A minibinder for a bacterial 2Fe-2S iron-sulfur cluster-binding protein

Target sequence: MTKVTYHSPTGSDVTLDVPPGVSIMQAAVKGGVDGILADCGGQRQCATCHVYVPEQYADQLPPMSEDEDDMLEITACERTDRSRLSCQLVMNDDIDHIDVELPEHQR

Starting binder sequence: DAEIRRFFRLIREAGSRALLRALRSIARRASGEMSPREAERRAEKLIRILNLLARLGMISARHAREMIAILSRNSSYPKFRRFLAAARRWLRSQ

Predicted structure:
Amino acid sequence: MTKVTYHSPTGSDVTLDVPPGVSIMQAAVKGGVDGILADCGGQRQCATCHVYVPEQYADQLPPMSEDEDDMLEITACERTDRSRLSCQLVMNDDIDHIDVELPEHQR
Amino acid sequence: DAEIRRFFRLIREAGSRALLRALRSIARRASGEMSPREAERRAEKLIRILNLLARLGMISARHAREMIAILSRNSSYPKFRRFLAAARRWLRSQ
Repeated sequence: MTKVTYHSPTGSDVTLDVPPGVSIMQAAVKGGVDGILADCGGQRQCATCHVYVPEQYADQLPPMSEDEDDMLEITACERTDRSRLSCQLVMNDDIDHIDVELPEHQR
Repeated sequence: DAEIRRFFRLIREAGSRALLRALRSIARRASGEMSPREAERRAEKLIRILNLLARLGMISARHAREMIAILSRNSSYPKFRRFLAAARRWLRSQ
């Protein structure tokens, strides 16, 4: 189980226990976390699951594909070096805890 | 110069907020002087994004084809650098 803490732009934080093989987006939708949408059903064909990931976690996360890199240019909020699509961030047993920051909006 | 103005007219006609955001991101000034390789990479990425938006139905195939044609003719380093500068100016006026 990985503990994922979702930091809302309003200051409300939610922490969920995420099983291995489950993405940060999937857990957020199941757990009712505001600020992540899954309009494309978790497929990399929409940009509504954008999150910012602090740099300390970068080496623990799956590498960004070219498709994710292109999709990050069309997210509703500005792309930064910390931007990822949360549907691509699948948890595993080697990750104990991760923080993600939710953008102000997904649309 | 006429092609660059046509490119921005096509963006307005396409009416895609996603395309506008993508242009804003691609046109962002780098923290140093942009190298020719980086300029080429940005041009290729913008073309890929136009194809992506057309595939998703977010812009018409005709608009994508016309914008890609303009970019392809203006993708050399000095031309694309000028395109990016014009894009930044145009974005400020919108």

All structures and binding outcomes described here were predicted by computation, and none was measured.

1. The first trial applied S25→R/R29→L to helix 2 and the following loop of the starting binder, which had no reliable placement on the target. The variant was predicted to bind better and became the current lead. R25 formed a salt bridge with target E73 and lay against target R79 despite their shared charge, while L29 made no lasting contact. Reaching an acidic partner may have helped settle the binder, although the swaps were not tested separately.

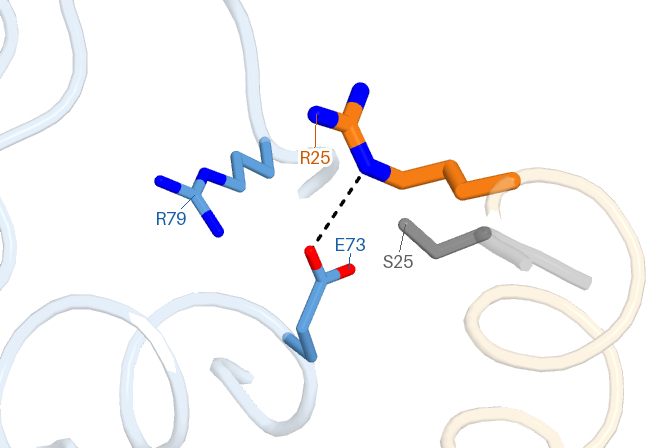
S25→R is shown near target E73 and R79, with the old side chain in gray, the new one in orange and target residues in blue. Throughout, dashed lines are the polar contacts of just the one model drawn; the discussion ignores those that don't recur across predictions.

2. R25→S/L53→M removed the arginine paired with target E73 and changed a helix 3 leucine resting on target I74. The predicted binding was essentially unchanged, and the current lead was kept. S25 hydrogen-bonded to E73, while M53 and the binder's M58 both met I74. The arginine was thus dispensable here, perhaps because these contacts compensated.

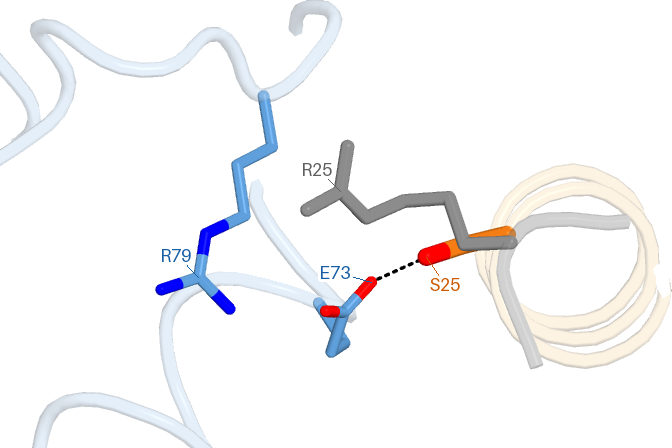
R25→S is shown with target E73 and R79.

3. In the current lead, R21 on helix 2 hydrogen-bonded to the backbone of target T75, and R48 on helix 3 formed salt bridges with target E66 and D70. R21→W/R48→N ranked far lower and was dropped. No dependable binding arrangement emerged. Tryptophan lacks arginine's flexible reach and asparagine is short and neutral, so either swap could have removed an anchor.

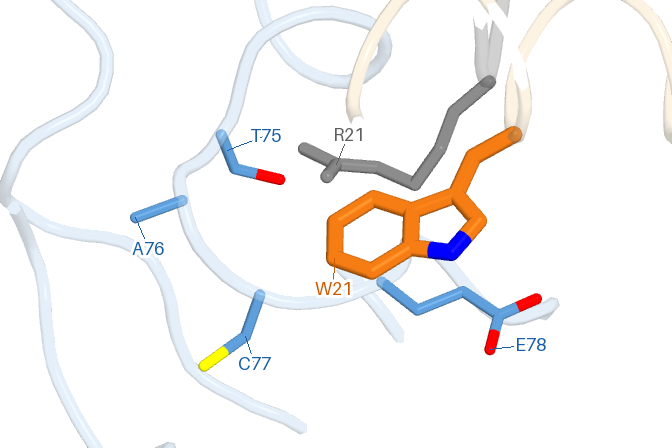
R21→W is shown beside target T75, A76, C77 and E78.

4. R55→I/L56→N altered two helix 3 residues that only grazed target Q45 and M71, with L56 also brushing target I74. The variant ranked about level with the current lead and was not adopted. I55 made no persistent contact, and N56 lay against I74. Binder R21 gained contact with target E78 and binder M58 with I74, but binder K45 lost its salt bridge to target E73. This edge of the interface appeared tolerant.

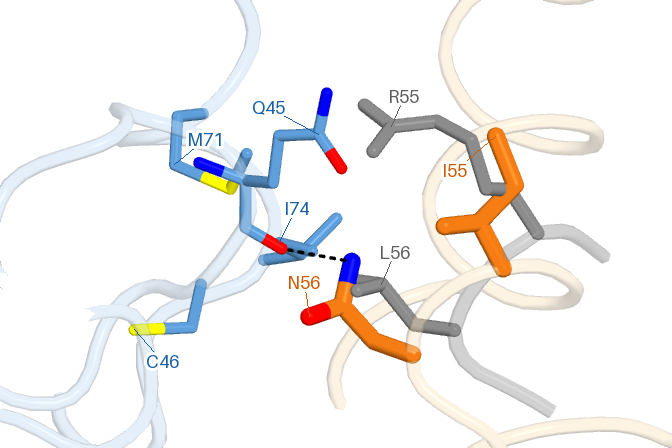
R55→I/L56→N is shown with target Q45, C46, M71 and I74.

5. A18→V/R48→K enlarged a helix 2 alanine touching target I74 and replaced the arginine bridging target E66 and D70. The pair was predicted to impair binding severely and was discarded. The binder no longer had a well-defined position. Lysine keeps the charge but lacks arginine's broad, forked hydrogen-bonding group, which may matter between acidic side chains; an effect of the valine could not be excluded.

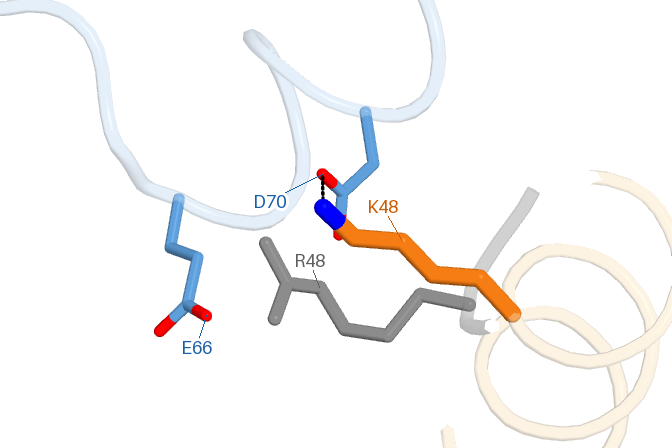
R48→K is shown with target E66 and D70.

6. D1→S/L56→H changed the binder's first residue, which had no regular target contact, and the leucine skimming target Q45, M71 and I74. This design was superior by the score and became the current lead. S1 stayed off the interface, whereas H56 settled against M71 and I74. Binder M58 also reached I74, although binder K45 lost its salt bridge to target E73. The flat ring may have covered the nonpolar patch more fully, but removing a negative charge could also have helped against this acidic target.

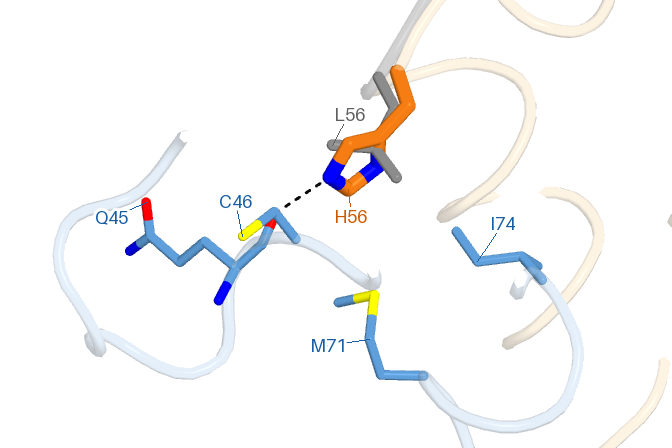
L56→H is shown with target Q45, C46, M71 and I74.

7. A18→S/L52→T put hydroxyl groups in place of the alanine on target I74 and a helix 3 leucine lying across target D70 and M71. The variant was predicted to bind much worse and was set aside. S18 still touched I74 and T52 kept only M71, while binder H56 left I74. Binder R25 traded its salt bridge for hydrogen bonds to the backbone of target L72 and E73, and binder R21 met target A76. Small polar residues probably covered the nonpolar surface poorly.

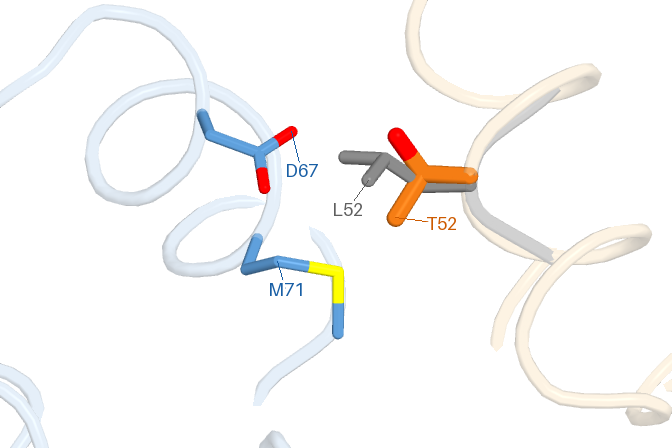
L52→T is shown near target D67 and M71, with the old binder overlaid on the new pose.

8. R21→M/R48→A replaced the arginine that bonded to the target T75 backbone and leaned on target E78, along with the one paired with target E66 and D70. It ranked much lower, leaving the current lead in place. The prediction gave no trustworthy placement. Methionine retains length but cannot donate side-chain hydrogen bonds, and alanine offers neither reach nor charge, so both polar attachments were presumably lost.

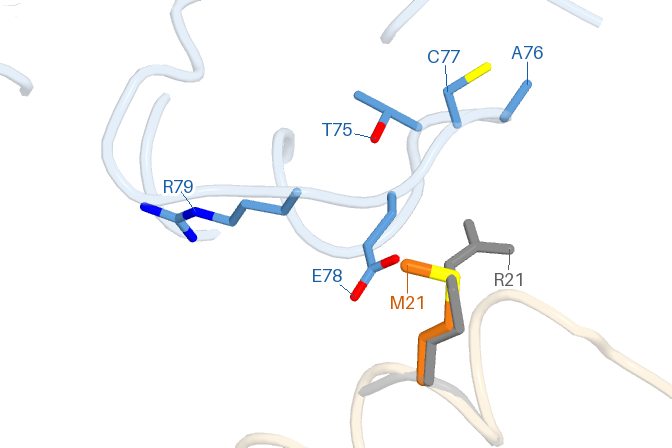
R21→M is shown near target T75 through R79, with the variant overlaid on the earlier design's pose.

9. R21→V/L52→N changed the same helix 2 arginine together with the leucine covering target D70 and M71. The result was far inferior by the score and was not retained. Its position on the target was uncertain. Valine cannot reproduce the hydrogen bond to target T75, and asparagine is a poor partner for methionine; either could account for the loss.

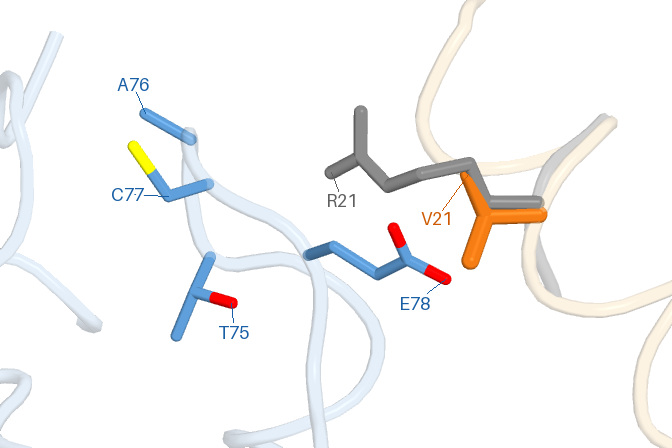
R21→V is shown near target T75 through E78, with the variant overlaid on the earlier design's pose.

10. A18→I/E44→Q enlarged the alanine on target I74 and neutralized a helix 3 glutamate that had no consistent contact. The swaps were predicted to improve binding and were carried into the current lead. I18 rested on I74, while Q44 remained free. Binder R21 added hydrogen bonds to the backbone of target E73 and C77, and binder R25 pressed against E73. Fuller hydrophobic contact or weaker charge repulsion could explain the gain. Tolerance of isoleucine also suggested that R48→K, rather than A18→V, had been the problem in trial 5.

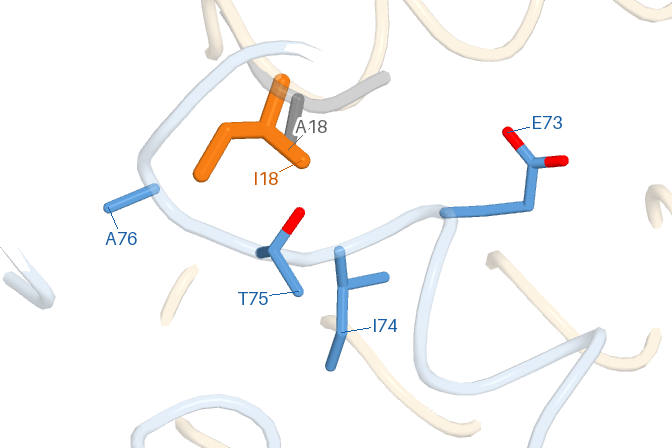
A18→I is shown with target E73, I74, T75 and A76.

11. R25→K/K45→A altered two residues that formed salt bridges with target E73 near target R79; K45, on helix 3, by now also paired with target D69 and D70. The variant was predicted to bind far worse and was dropped. No convincing complex was obtained. Since position 25 had accepted serine in trial 2, stripping the charge from K45 was the likelier cause.

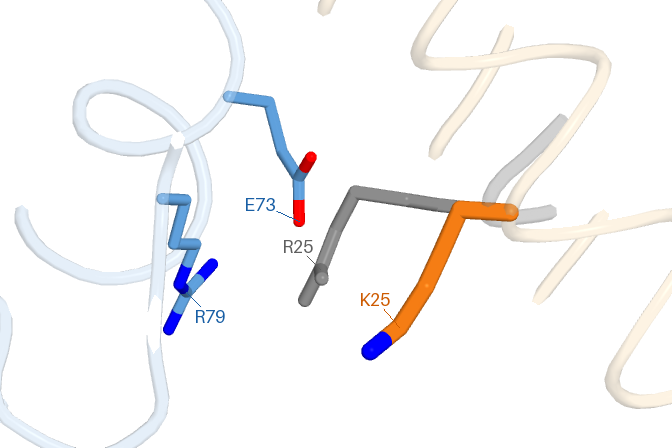
R25→K is shown near target E73 and R79, with the variant overlaid on the earlier design's pose.

12. K45→I/L52→F replaced the lysine serving target D69, D70 and E73 and the leucine on target D70 and M71. This combination ranked far below the current lead and was not kept. The binder adopted a different pose, with I45 against E73 and F52 against target D67 and M71. Isoleucine cannot form salt bridges, and the bulkier ring may have favored the shift.

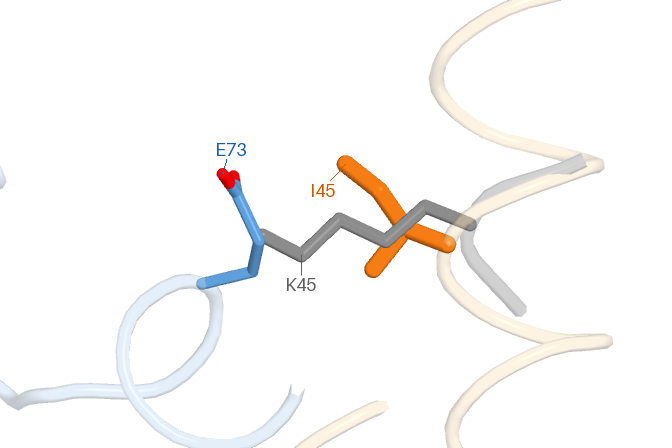
K45→I is shown near target E73, with the old binder overlaid on the new pose.

13. R21→L/M58→R changed the arginine bonded to the backbone of target E73, T75 and C77, and the loop methionine touching target I74. A large impairment of binding was predicted, so the current lead stood. The variant found no reliable docking position. Leucine cannot donate hydrogen bonds to backbone carbonyls, and the new arginine would have brought a charge near a hydrophobic side chain.

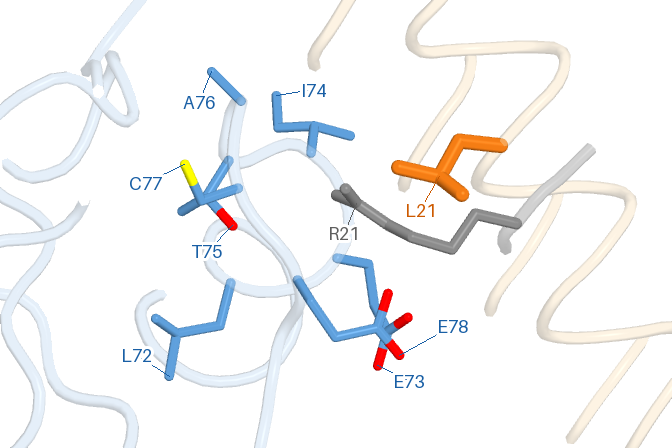
R21→L is shown with target L72 through E78.

14. I18→A/R25→S restored the starting residues at the positions facing target I74 and target E73 and R79. The design was markedly inferior by the score and was discarded. A18 still met I74, but S25 only grazed E73, and binder R21 lost its bond to the E73 backbone and its contact with target E78. Because the same alanine and serine had been tolerated together in trial 2, their effect seemed to depend on the surrounding residues; here, shrinking both may have loosened helix 2.

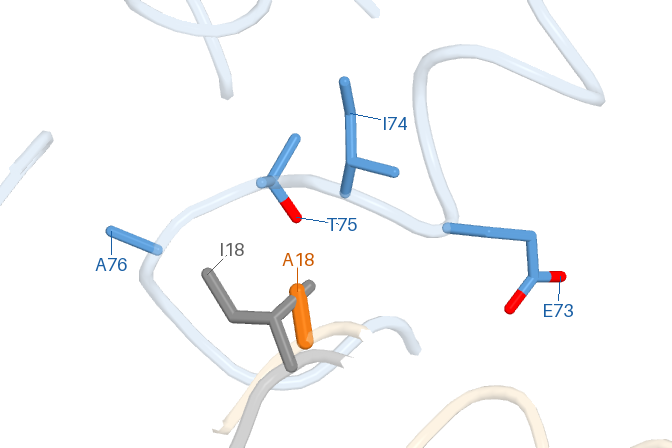
I18→A is shown with target E73, I74, T75 and A76.

15. R25→E/K45→E reversed the charges of both residues paired with target E73, including the lysine that also reached target D69 and D70. The variant ranked much lower and was not adopted. It lacked a credible placement. Repulsion from the target's acidic helix probably outweighed any attraction to nearby target R79.

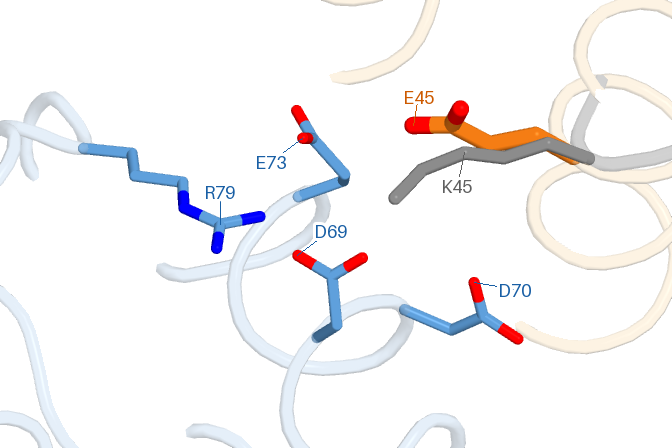
K45→E is shown near target D69, D70, E73 and R79, with the variant overlaid on the earlier design's pose.

16. I49→V/N74→I shortened a helix 3 residue lying on target E73 and replaced a helix 4 asparagine with no sustained target contact. The variant was predicted to bind better and became the current lead. V49 still touched E73, and the binder's new I74 remained off the interface. Binder R25 lay less closely on E73, and binder K45 lost its salt bridge to target D70. The contacts did not explain the improvement.

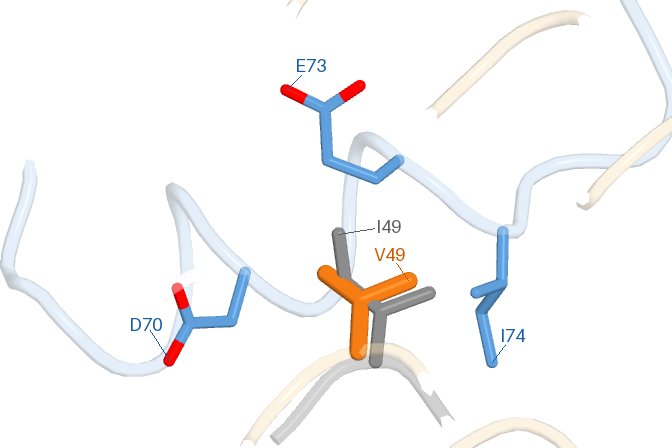
I49→V is shown with target D70, E73 and I74.

The best design came from trial 16 and carried D1→S/A18→I/S25→R/R29→L/E44→Q/I49→V/L56→H/N74→I. It ranked far higher than the start, and its interface was predicted with confidence.

Final binder sequence: SAEIRRFFRLIREAGSRILLRALRRIARLASGEMSPREAERRAQKLIRVLNLLARHGMISARHAREMIAILSRISSYPKFRRFLAAARRWLRSQ

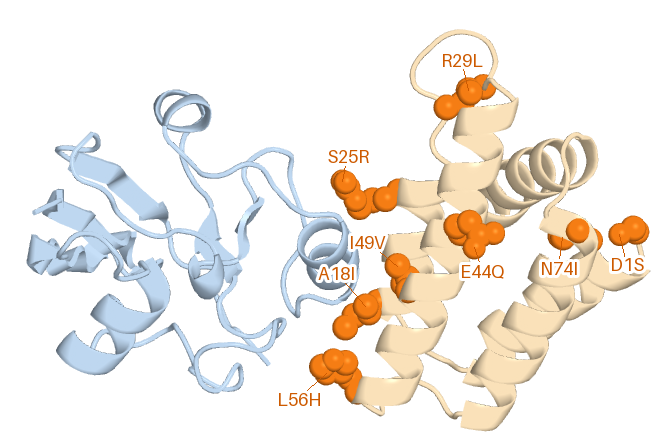
The final complex is shown with the target in pale blue, the binder in pale orange and side chains differing from the start as orange spheres.

The predictions favored a binder that covered a small hydrophobic patch and surrounded it with positive side chains. Binder I18, L53, H56 and M58 gathered around target I74, L52 covered target D70 and M71, and V49 rested on target E73. These positions generally suited medium-sized, largely nonpolar residues, with histidine accepted at the edge. The target's acidic helix called for arginine at binder position 48, facing E66 and D70, and lysine at 45, facing D69 and E73; arginine at 25 also paired with E73 but was not always needed. The following target loop called for long hydrogen-bond donors, with binder R21 reaching the backbone of E73, T75, A76 and C77, and binder R17 that of A76.

Every variant that replaced binder R21, K45, R48 or L52 ranked far lower, though each carried a second swap. The predictions therefore favored preserving these residues, and avoiding both negative charges opposite the acidic helix and small polar residues at binder positions 18 and 52.